The starting design is a 124-residue nanobody that sits against the helical and strand residues of an acylphosphatase from Alphaproteobacteria, binding in the model mainly through its CDR3 loop. Nothing here was measured: structures and binding effects alike are computational predictions.

Target sequence: MSEETTKSVRIIVKGRVQGVWFRAWTQQEAQKRGLSGWVRNRMDGSVEALFYGPKNVVNDMMEACWNGPPSARVDSLTPDKTEEIPGHGDFRTYPTV

Starting nanobody: QVQLQESGGGLVQAGGSLKLSCTASGLTFSLYAMGWFRQIARKKREFVASINRSGSSTNYLDSVKGRFIISRDDAKNTLYLQMNSLKPEDTAVYYCAADFGRGPYTDESKYDYWGQGTQVTVSS

Backbone model:
Amino acid sequence: MSEETTKSVRIIVKGRVQGVWFRAWTQQEAQKRGLSGWVRNRMDGSVEALFYGPKNVVNDMMEACWNGPPSARVDSLTPDKTEEIPGHGDFRTYPTV
Amino acid sequence: QVQLQESGGGLVQAGGSLKLSCTASGLTFSLYAMGWFRQIARKKREFVASINRSGSSTNYLDSVKGRFIISRDDAKNTLYLQMNSLKPEDTAVYYCAADFGRGPYTDESKYDYWGQGTQVTVSS
Repeated sequence: MSEETTKSVRIIVKGRVQGVWFRAWTQQEAQKRGLSGWVRNRMDGSVEALFYGPKNVVNDMMEACWNGPPSARVDSLTPDKTEEIPGHGDFRTYPTV
Repeated sequence: QVQLQESGGGLVQAGGSLKLSCTASGLTFSLYAMGWFRQIARKKREFVASINRSGSSTNYLDSVKGRFIISRDDAKNTLYLQMNSLKPEDTAVYYCAADFGRGPYTDESKYDYWGQGTQVTVSS
């Protein structure tokens, strides 16, 4: 029942998360799960992502992001639920902002 | 598969105490904010208490503040609600809930996973 409900969550990931293939890993893992959204670096050194899909799949993706790719060290992950829905049905890597 | 299972409910006389437990499986418990809600017969489910993932921040319904204590034991994947100085109006089905979010939330719509509930009955 709750697995059928969708949600949209924006996350900010801080730590050693840039220059460690975090964006490529995120895109691959989100695509494997069938999630919509995007991931990008921010100029402050953090990684930002939006995940949209079934709530249990989004939660599983966010749990995975705490581990990240092998070279990453995630110090914090701050999720914020949002009503923003990605304007596309796939998962993309966006330019750095 | 995520499962939340409450236990520890029962019948208690007014002024008494009960401690509820909620054991979680199928999720990484330490990453979740947790909450307790209750449903009094024929009424909407209402917020009781919540705790963030680290345990550093809590919220309480005003009518239970000072009487109820929420806590968590991440090593046991278990959420607790210590209920003291119980009153007949505390009679309800108590539910635990989990959310991958900043917490601690008081809004039930923030919580993704819910237990089946445990009955607490406080007699006068």

Numbering runs sequentially along each chain, with no antibody scheme. The binder's Phe100 lies against target Met62, Glu63, Trp66, Leu77 and Pro79. Around it, binder Leu31 and Arg53 rest on target Trp66, while binder Thr28 and Tyr32 hydrogen-bond to target Glu63. The binder's Asp99 and Asp112 pair with target lysines. Each trial modifies the working design, the best one so far.

Trial 1 makes Arg102Ser + Asp112Asn + Tyr113Ser, and predicted affinity falls sharply. Arg102 formed a salt bridge with target Asp80, Asp112 paired with target Lys7, Lys55 and Lys81, and Tyr113 hydrogen-bonded to target Asn59. The neutral replacements cannot form salt bridges, but the variant has no reliable pose and no single change can be blamed.

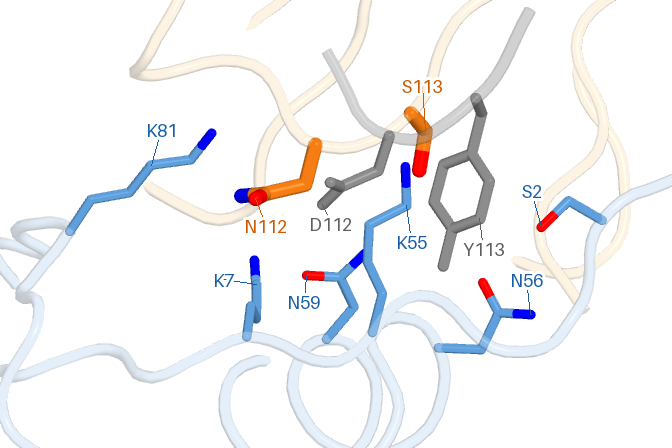
Asp112Asn and Tyr113Ser near target Lys7, Lys55, Asn59 and Lys81, with old side chains gray, new ones orange and target residues blue. Throughout, dashed lines are the polar contacts of just the one model drawn; only those that persist from model to model count as bonds in the text.

Trial 2, Tyr113Phe, is predicted to bind far worse. The ring stays, but the hydroxyl that could bond to target Asn59 goes, and the binder can no longer be placed with confidence. That small polar group appears to matter.

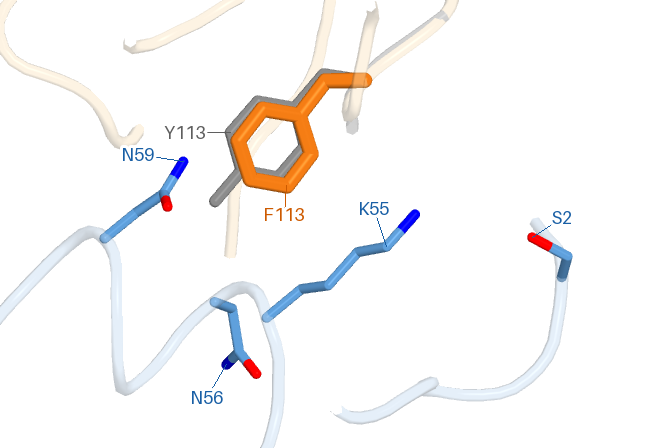
Tyr113Phe beside target Lys55, Asn56 and Asn59.

In trial 3, Tyr111Asp is expected to hurt badly. Tyr111 only grazed target Lys81, so its contacts do not explain why the pose becomes uncertain. The ring may help support CDR3 itself.

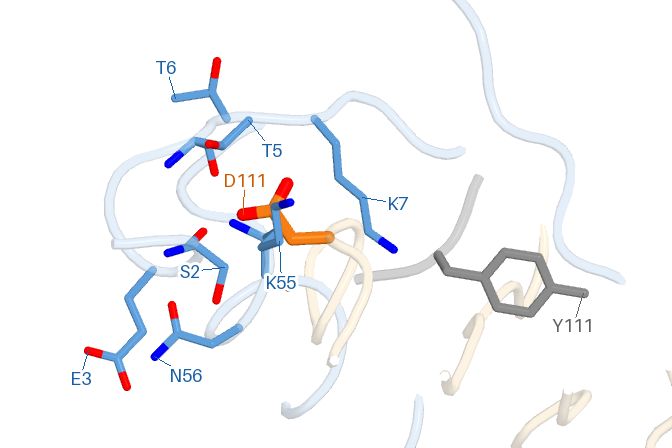
Tyr111Asp, laid onto the earlier pose, with target Glu3, Lys7 and Lys55.

Trial 4 combines Leu31Ile + Tyr32Arg + Phe100Tyr, and predicted binding is much weaker. All three original residues touched target Glu63, and no dependable pose remains. Arginine might seem a good partner for that acid, but the accompanying changes obscure its own effect.

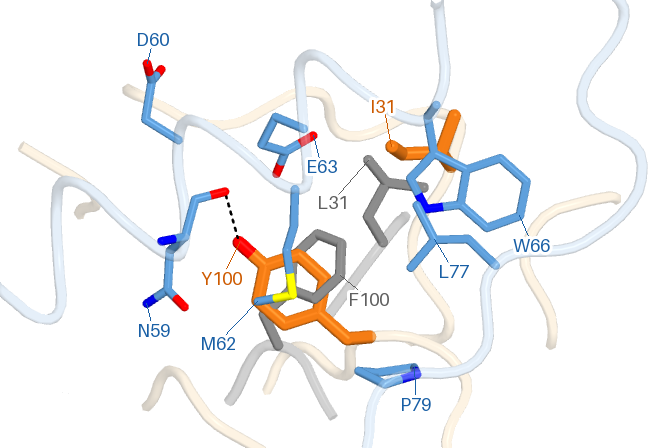
Phe100Tyr and Leu31Ile near target Met62, Glu63 and Trp66.

With Phe100Ala, trial 5 is expected to be a far weaker binder. A methyl group cannot cover the largely hydrophobic target patch around Met62, Trp66 and Leu77 as the ring did. The variant finds no convincing placement, suggesting that Phe100 is an anchor.

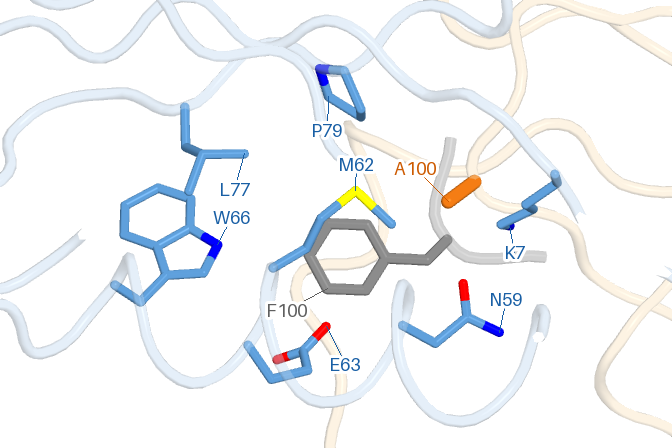
Phe100Ala facing target Met62, Trp66, Leu77 and Pro79.

Trial 6 makes Lys110Tyr, and predicted affinity rises. Lys110 had a backbone hydrogen bond to target Lys81. The tyrosine only brushes that residue, while binder Ser109 gains a backbone bond to it and binder Asp99 loses its salt bridge. These exchanges do not clearly explain the gain, though removing a positive charge near target lysines may contribute. This becomes the working design.

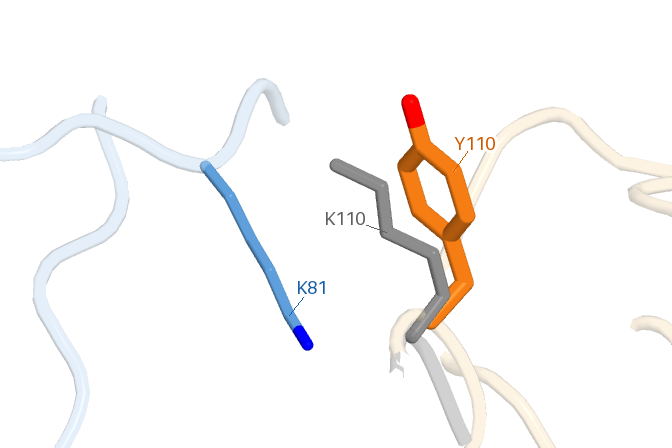
Lys110Tyr beside target Lys81.

Trial 7, Leu31Val + Arg102Asn + Ser109Tyr, is predicted to bind much worse. The shorter Val31 still meets target Trp66 but leaves Glu63, and Asn102 gives up the salt bridge to target Asp80. Tyr109 keeps the backbone bond and adds packing against target Lys81, apparently too little to compensate.

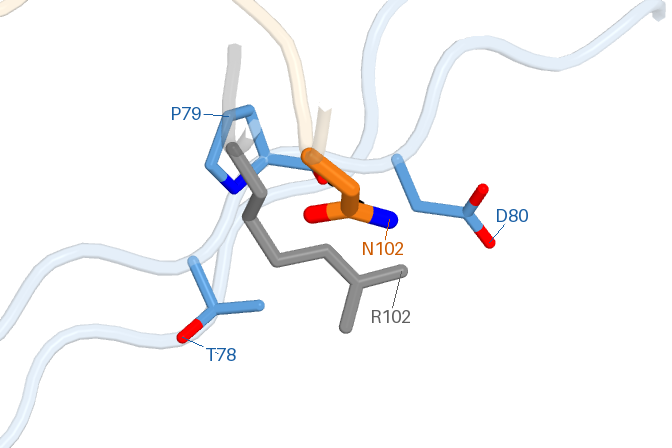
Arg102Asn near target Thr78, Pro79 and Asp80.

For Leu27Met + Tyr32Gln + Arg102Met in trial 8, predicted binding is weaker. Position 27 stays peripheral, Gln32 loses the hydrogen bond and packing with target Glu63, and Met102 trades the salt bridge for contact with target Pro79. Binder Arg53 gains a hydrogen bond to the backbone of target Leu77, but binder Leu31, Phe100 and Ser109 all lose contacts, so the cost may be distributed.

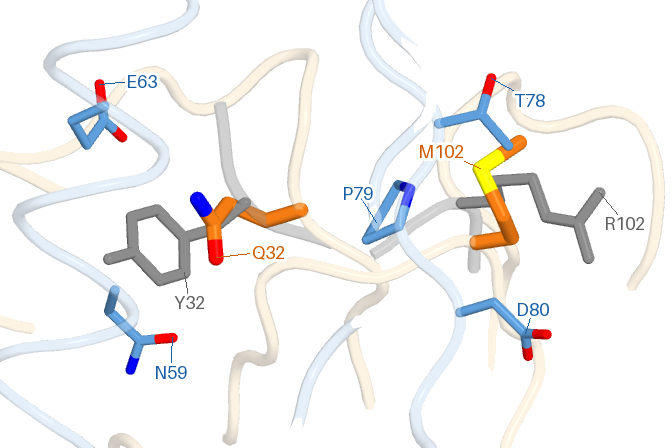
Arg102Met and Tyr32Gln with target Glu63, Thr78, Pro79 and Asp80.

Trial 9 introduces Phe100Gln + Arg102His + Tyr110Trp, and predicted affinity falls steeply. No trustworthy pose emerges. Putting a polar amide where the ring met target Met62 and Pro79 is a plausible cause, given trial 5, although it is not isolated here.

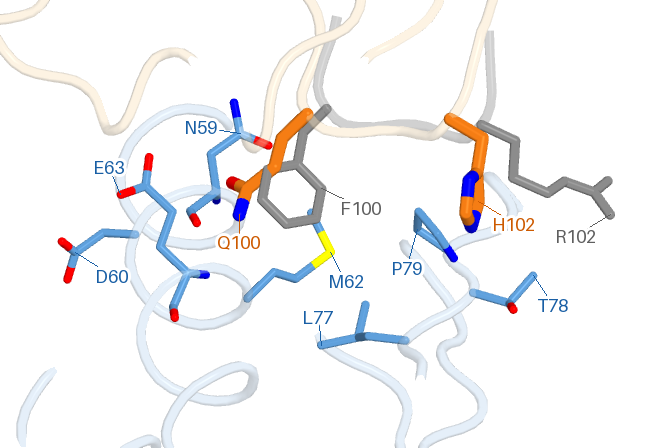
Phe100Gln and Arg102His, laid onto the earlier pose, near target Met62, Glu63, Thr78 and Pro79.

In trial 10, Arg102Phe is expected to hurt. The ring keeps contact with target Thr78 and adds Pro79, but cannot pair with Asp80. A hydrophobic group seems a poorer fit than a charged one at this partly polar spot.

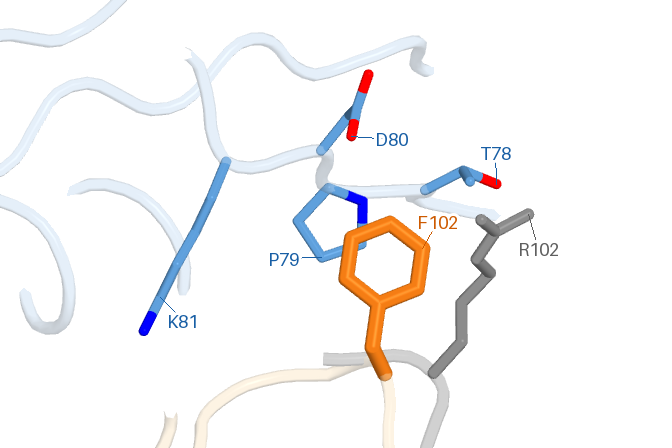
Arg102Phe beside target Thr78, Pro79 and Asp80.

Trial 11, Arg53Met + Phe100Ile + Asp112Gln, is expected to be a much weaker binder. It alters a contact with target Trp66, removes the ring on target Met62 and neutralizes the partner of target Lys7 and Lys81. With the pose unresolved, these effects cannot be separated.

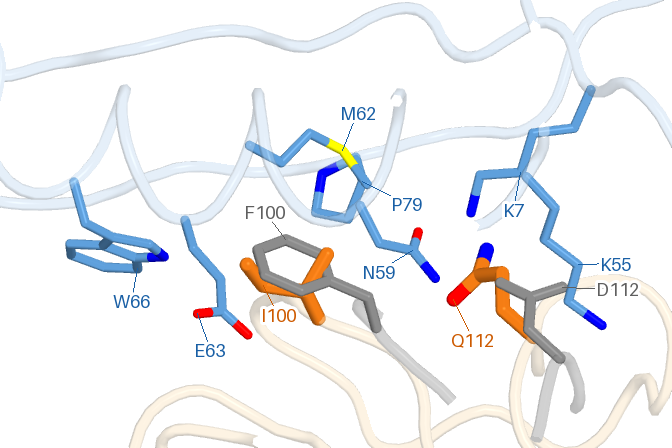
Phe100Ile and Asp112Gln with target Lys7, Met62, Trp66 and Lys81.

Trial 12 makes Asp99Glu, and predicted affinity is about unchanged. Neither acid holds a steady contact with the target in this setting, so the extra length has no evident use. The working design keeps Asp99.

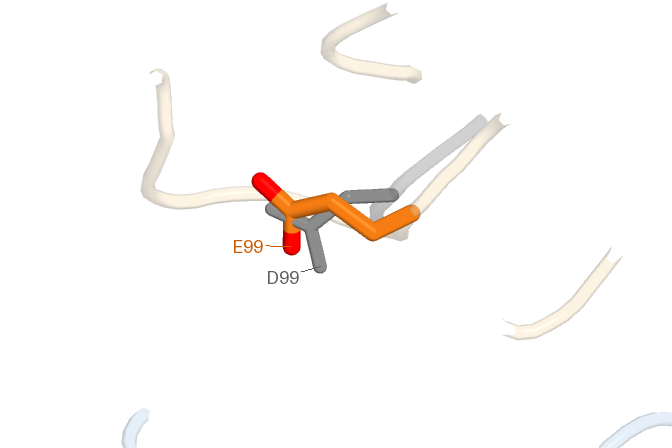
Asp99Glu, with no target residue close enough to be drawn.

With Ser109Arg in trial 13, predicted binding stays much the same. The backbone hydrogen bond to target Lys81 survives, probably because it does not depend on this side chain. The change is not carried forward.

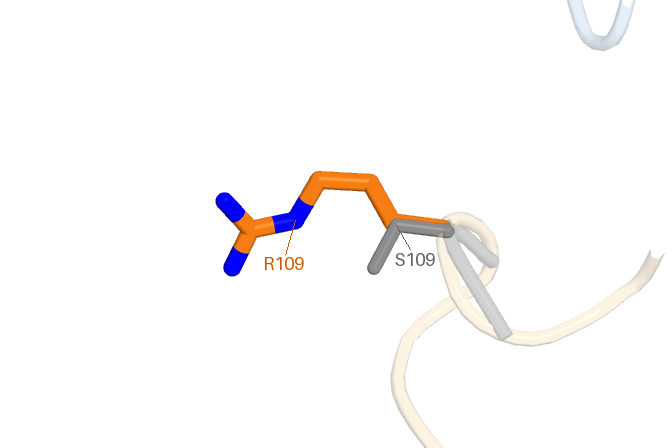
Ser109Arg, with no target residue near enough to show.

Trial 14 brings Leu27Phe + Tyr32Phe + Arg102Pro and is predicted to bind far worse. Phe32 lacks the hydroxyl for bonding to target Glu63, while Pro102 cannot pair with target Asp80 and may constrain the loop. Leu27 had little contact to lose. These are inferences, since the variant's placement is uncertain.

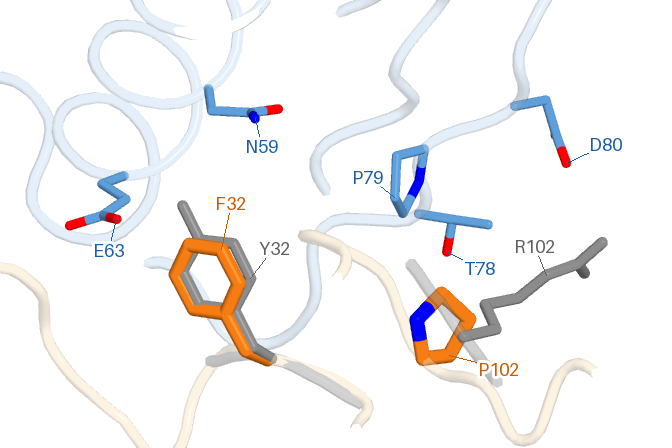
Arg102Pro and Tyr32Phe, laid onto the earlier pose, near target Glu63, Thr78 and Asp80.

In trial 15, Leu31Met makes predicted binding weaker. Methionine lies against target Glu63 and Trp66 as leucine did, so the local contacts offer no explanation. Elsewhere, binder Ser109 loses its backbone bond to target Lys81, which may reflect a shift in seating.

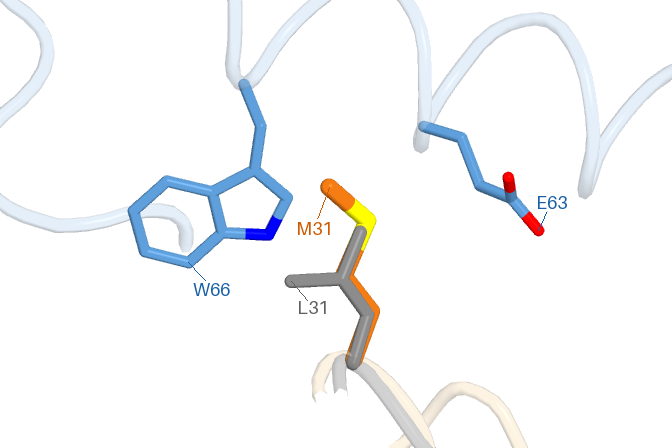
Leu31Met against target Glu63 and Trp66.

Trial 16 combines Asp99Glu + Arg102Asp + Tyr110Lys, and predicted binding is stronger. Where Asp99 had no steady partner, Glu99 forms salt bridges with target Lys7 and Lys81. The restored Lys110 takes back the backbone bond to target Lys81 from binder Ser109. Asp102 loses the contacts with target Thr78 and Asp80, so these are evidently dispensable here. Since Asp99Glu alone made little difference, its new pairing seems to depend on its companions, and credit belongs to the combination. This becomes the working design.

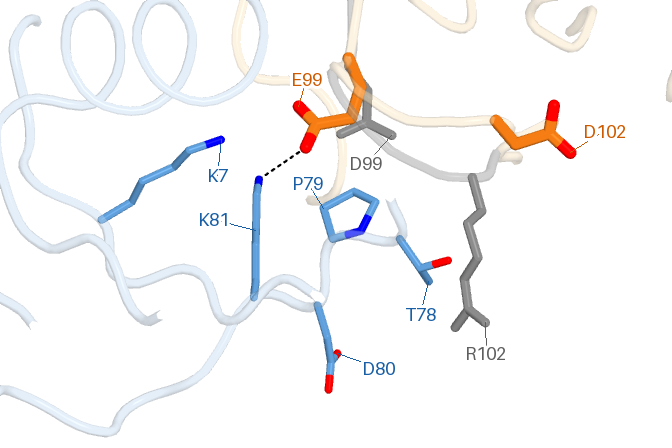
Arg102Asp and Asp99Glu with target Lys7, Asp80 and Lys81.

Trial 17, Leu31Val + Arg53Met + Asp112Glu, is expected to hurt greatly. Val31 again leaves target Glu63, while Met53 stays on target Trp66. Glu112 keeps its salt bridges but loses the backbone bond to target Lys55, and binder Glu99 and Lys110 both lose their bonds to target Lys81. The longer acid may disturb that network, though it is not tested alone. New contacts from binder Thr28 and Tyr113 do not appear to make up the difference.

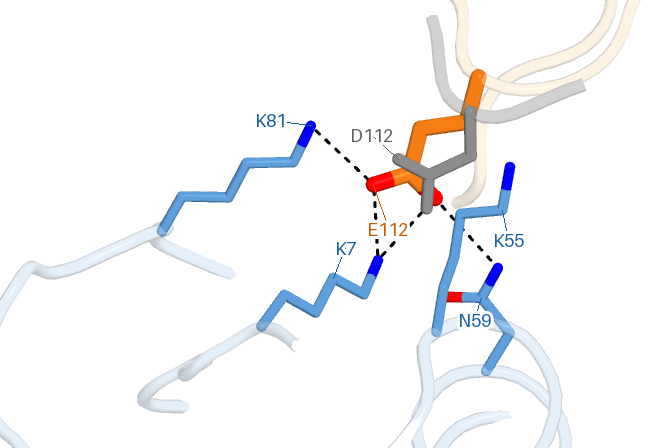
Asp112Glu among target Lys7, Lys55, Asn59 and Lys81.

Trial 18 makes Phe100Leu, and predicted affinity falls a long way. Leucine still touches target Met62 and Glu63 but no longer reaches Trp66, Leu77 or Pro79. Binder Glu99 also loses its bridge to target Lys81, while binder Tyr113 gains a hydrogen bond to target Asn56. Hydrophobicity alone seems insufficient without the ring's breadth.

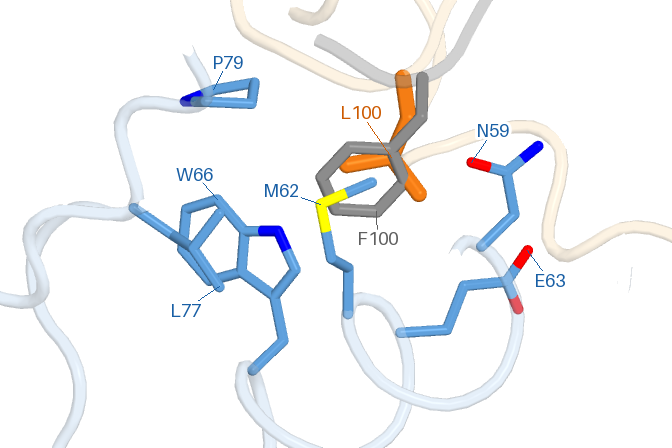
Phe100Leu facing target Met62, Glu63, Trp66, Leu77 and Pro79.

The best design overall comes from trial 16 and is predicted to bind far better than the start, with a confidently modelled interface. Because position 110 returns to lysine, its net changes are Asp99Glu + Arg102Asp.

Final nanobody: QVQLQESGGGLVQAGGSLKLSCTASGLTFSLYAMGWFRQIARKKREFVASINRSGSSTNYLDSVKGRFIISRDDAKNTLYLQMNSLKPEDTAVYYCAAEFGDGPYTDESKYDYWGQGTQVTVSS

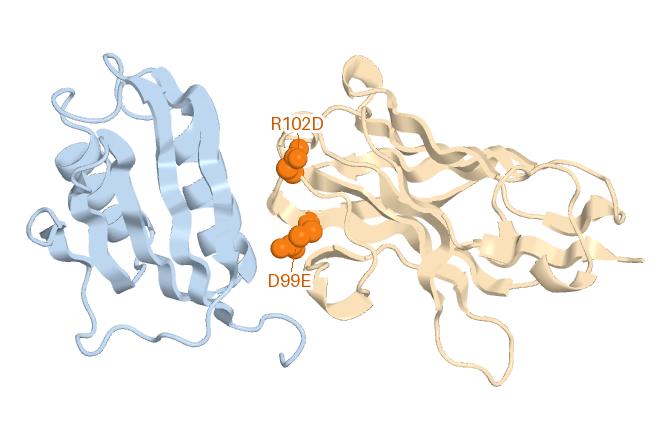
The final complex, with the target pale blue, the binder pale orange and the changed side chains, Glu99 and Asp102, as orange spheres.

The predictions favor a binder that covers this target's hydrophobic patch and offers acids to its lysines. The clearest preferences are phenylalanine at binder position 100, spanning target Met62, Trp66, Leu77 and Pro79, and tyrosine at 113, bonding to target Asn59. Binder Leu31 and Tyr32 suit the area around target Glu63, and binder Asp112 and Glu99 suit target Lys7 and Lys81, although positions 32 and 112 were changed only in combinations. Glu99 is favored in the company of Asp102 and Lys110, while binder position 109 tolerates either serine or arginine.

The predictions argue against shrinking the binder's Phe100, removing the hydroxyl of Tyr113, replacing Tyr111 with aspartate, swapping Leu31 for methionine, or putting a hydrophobic side chain at 102.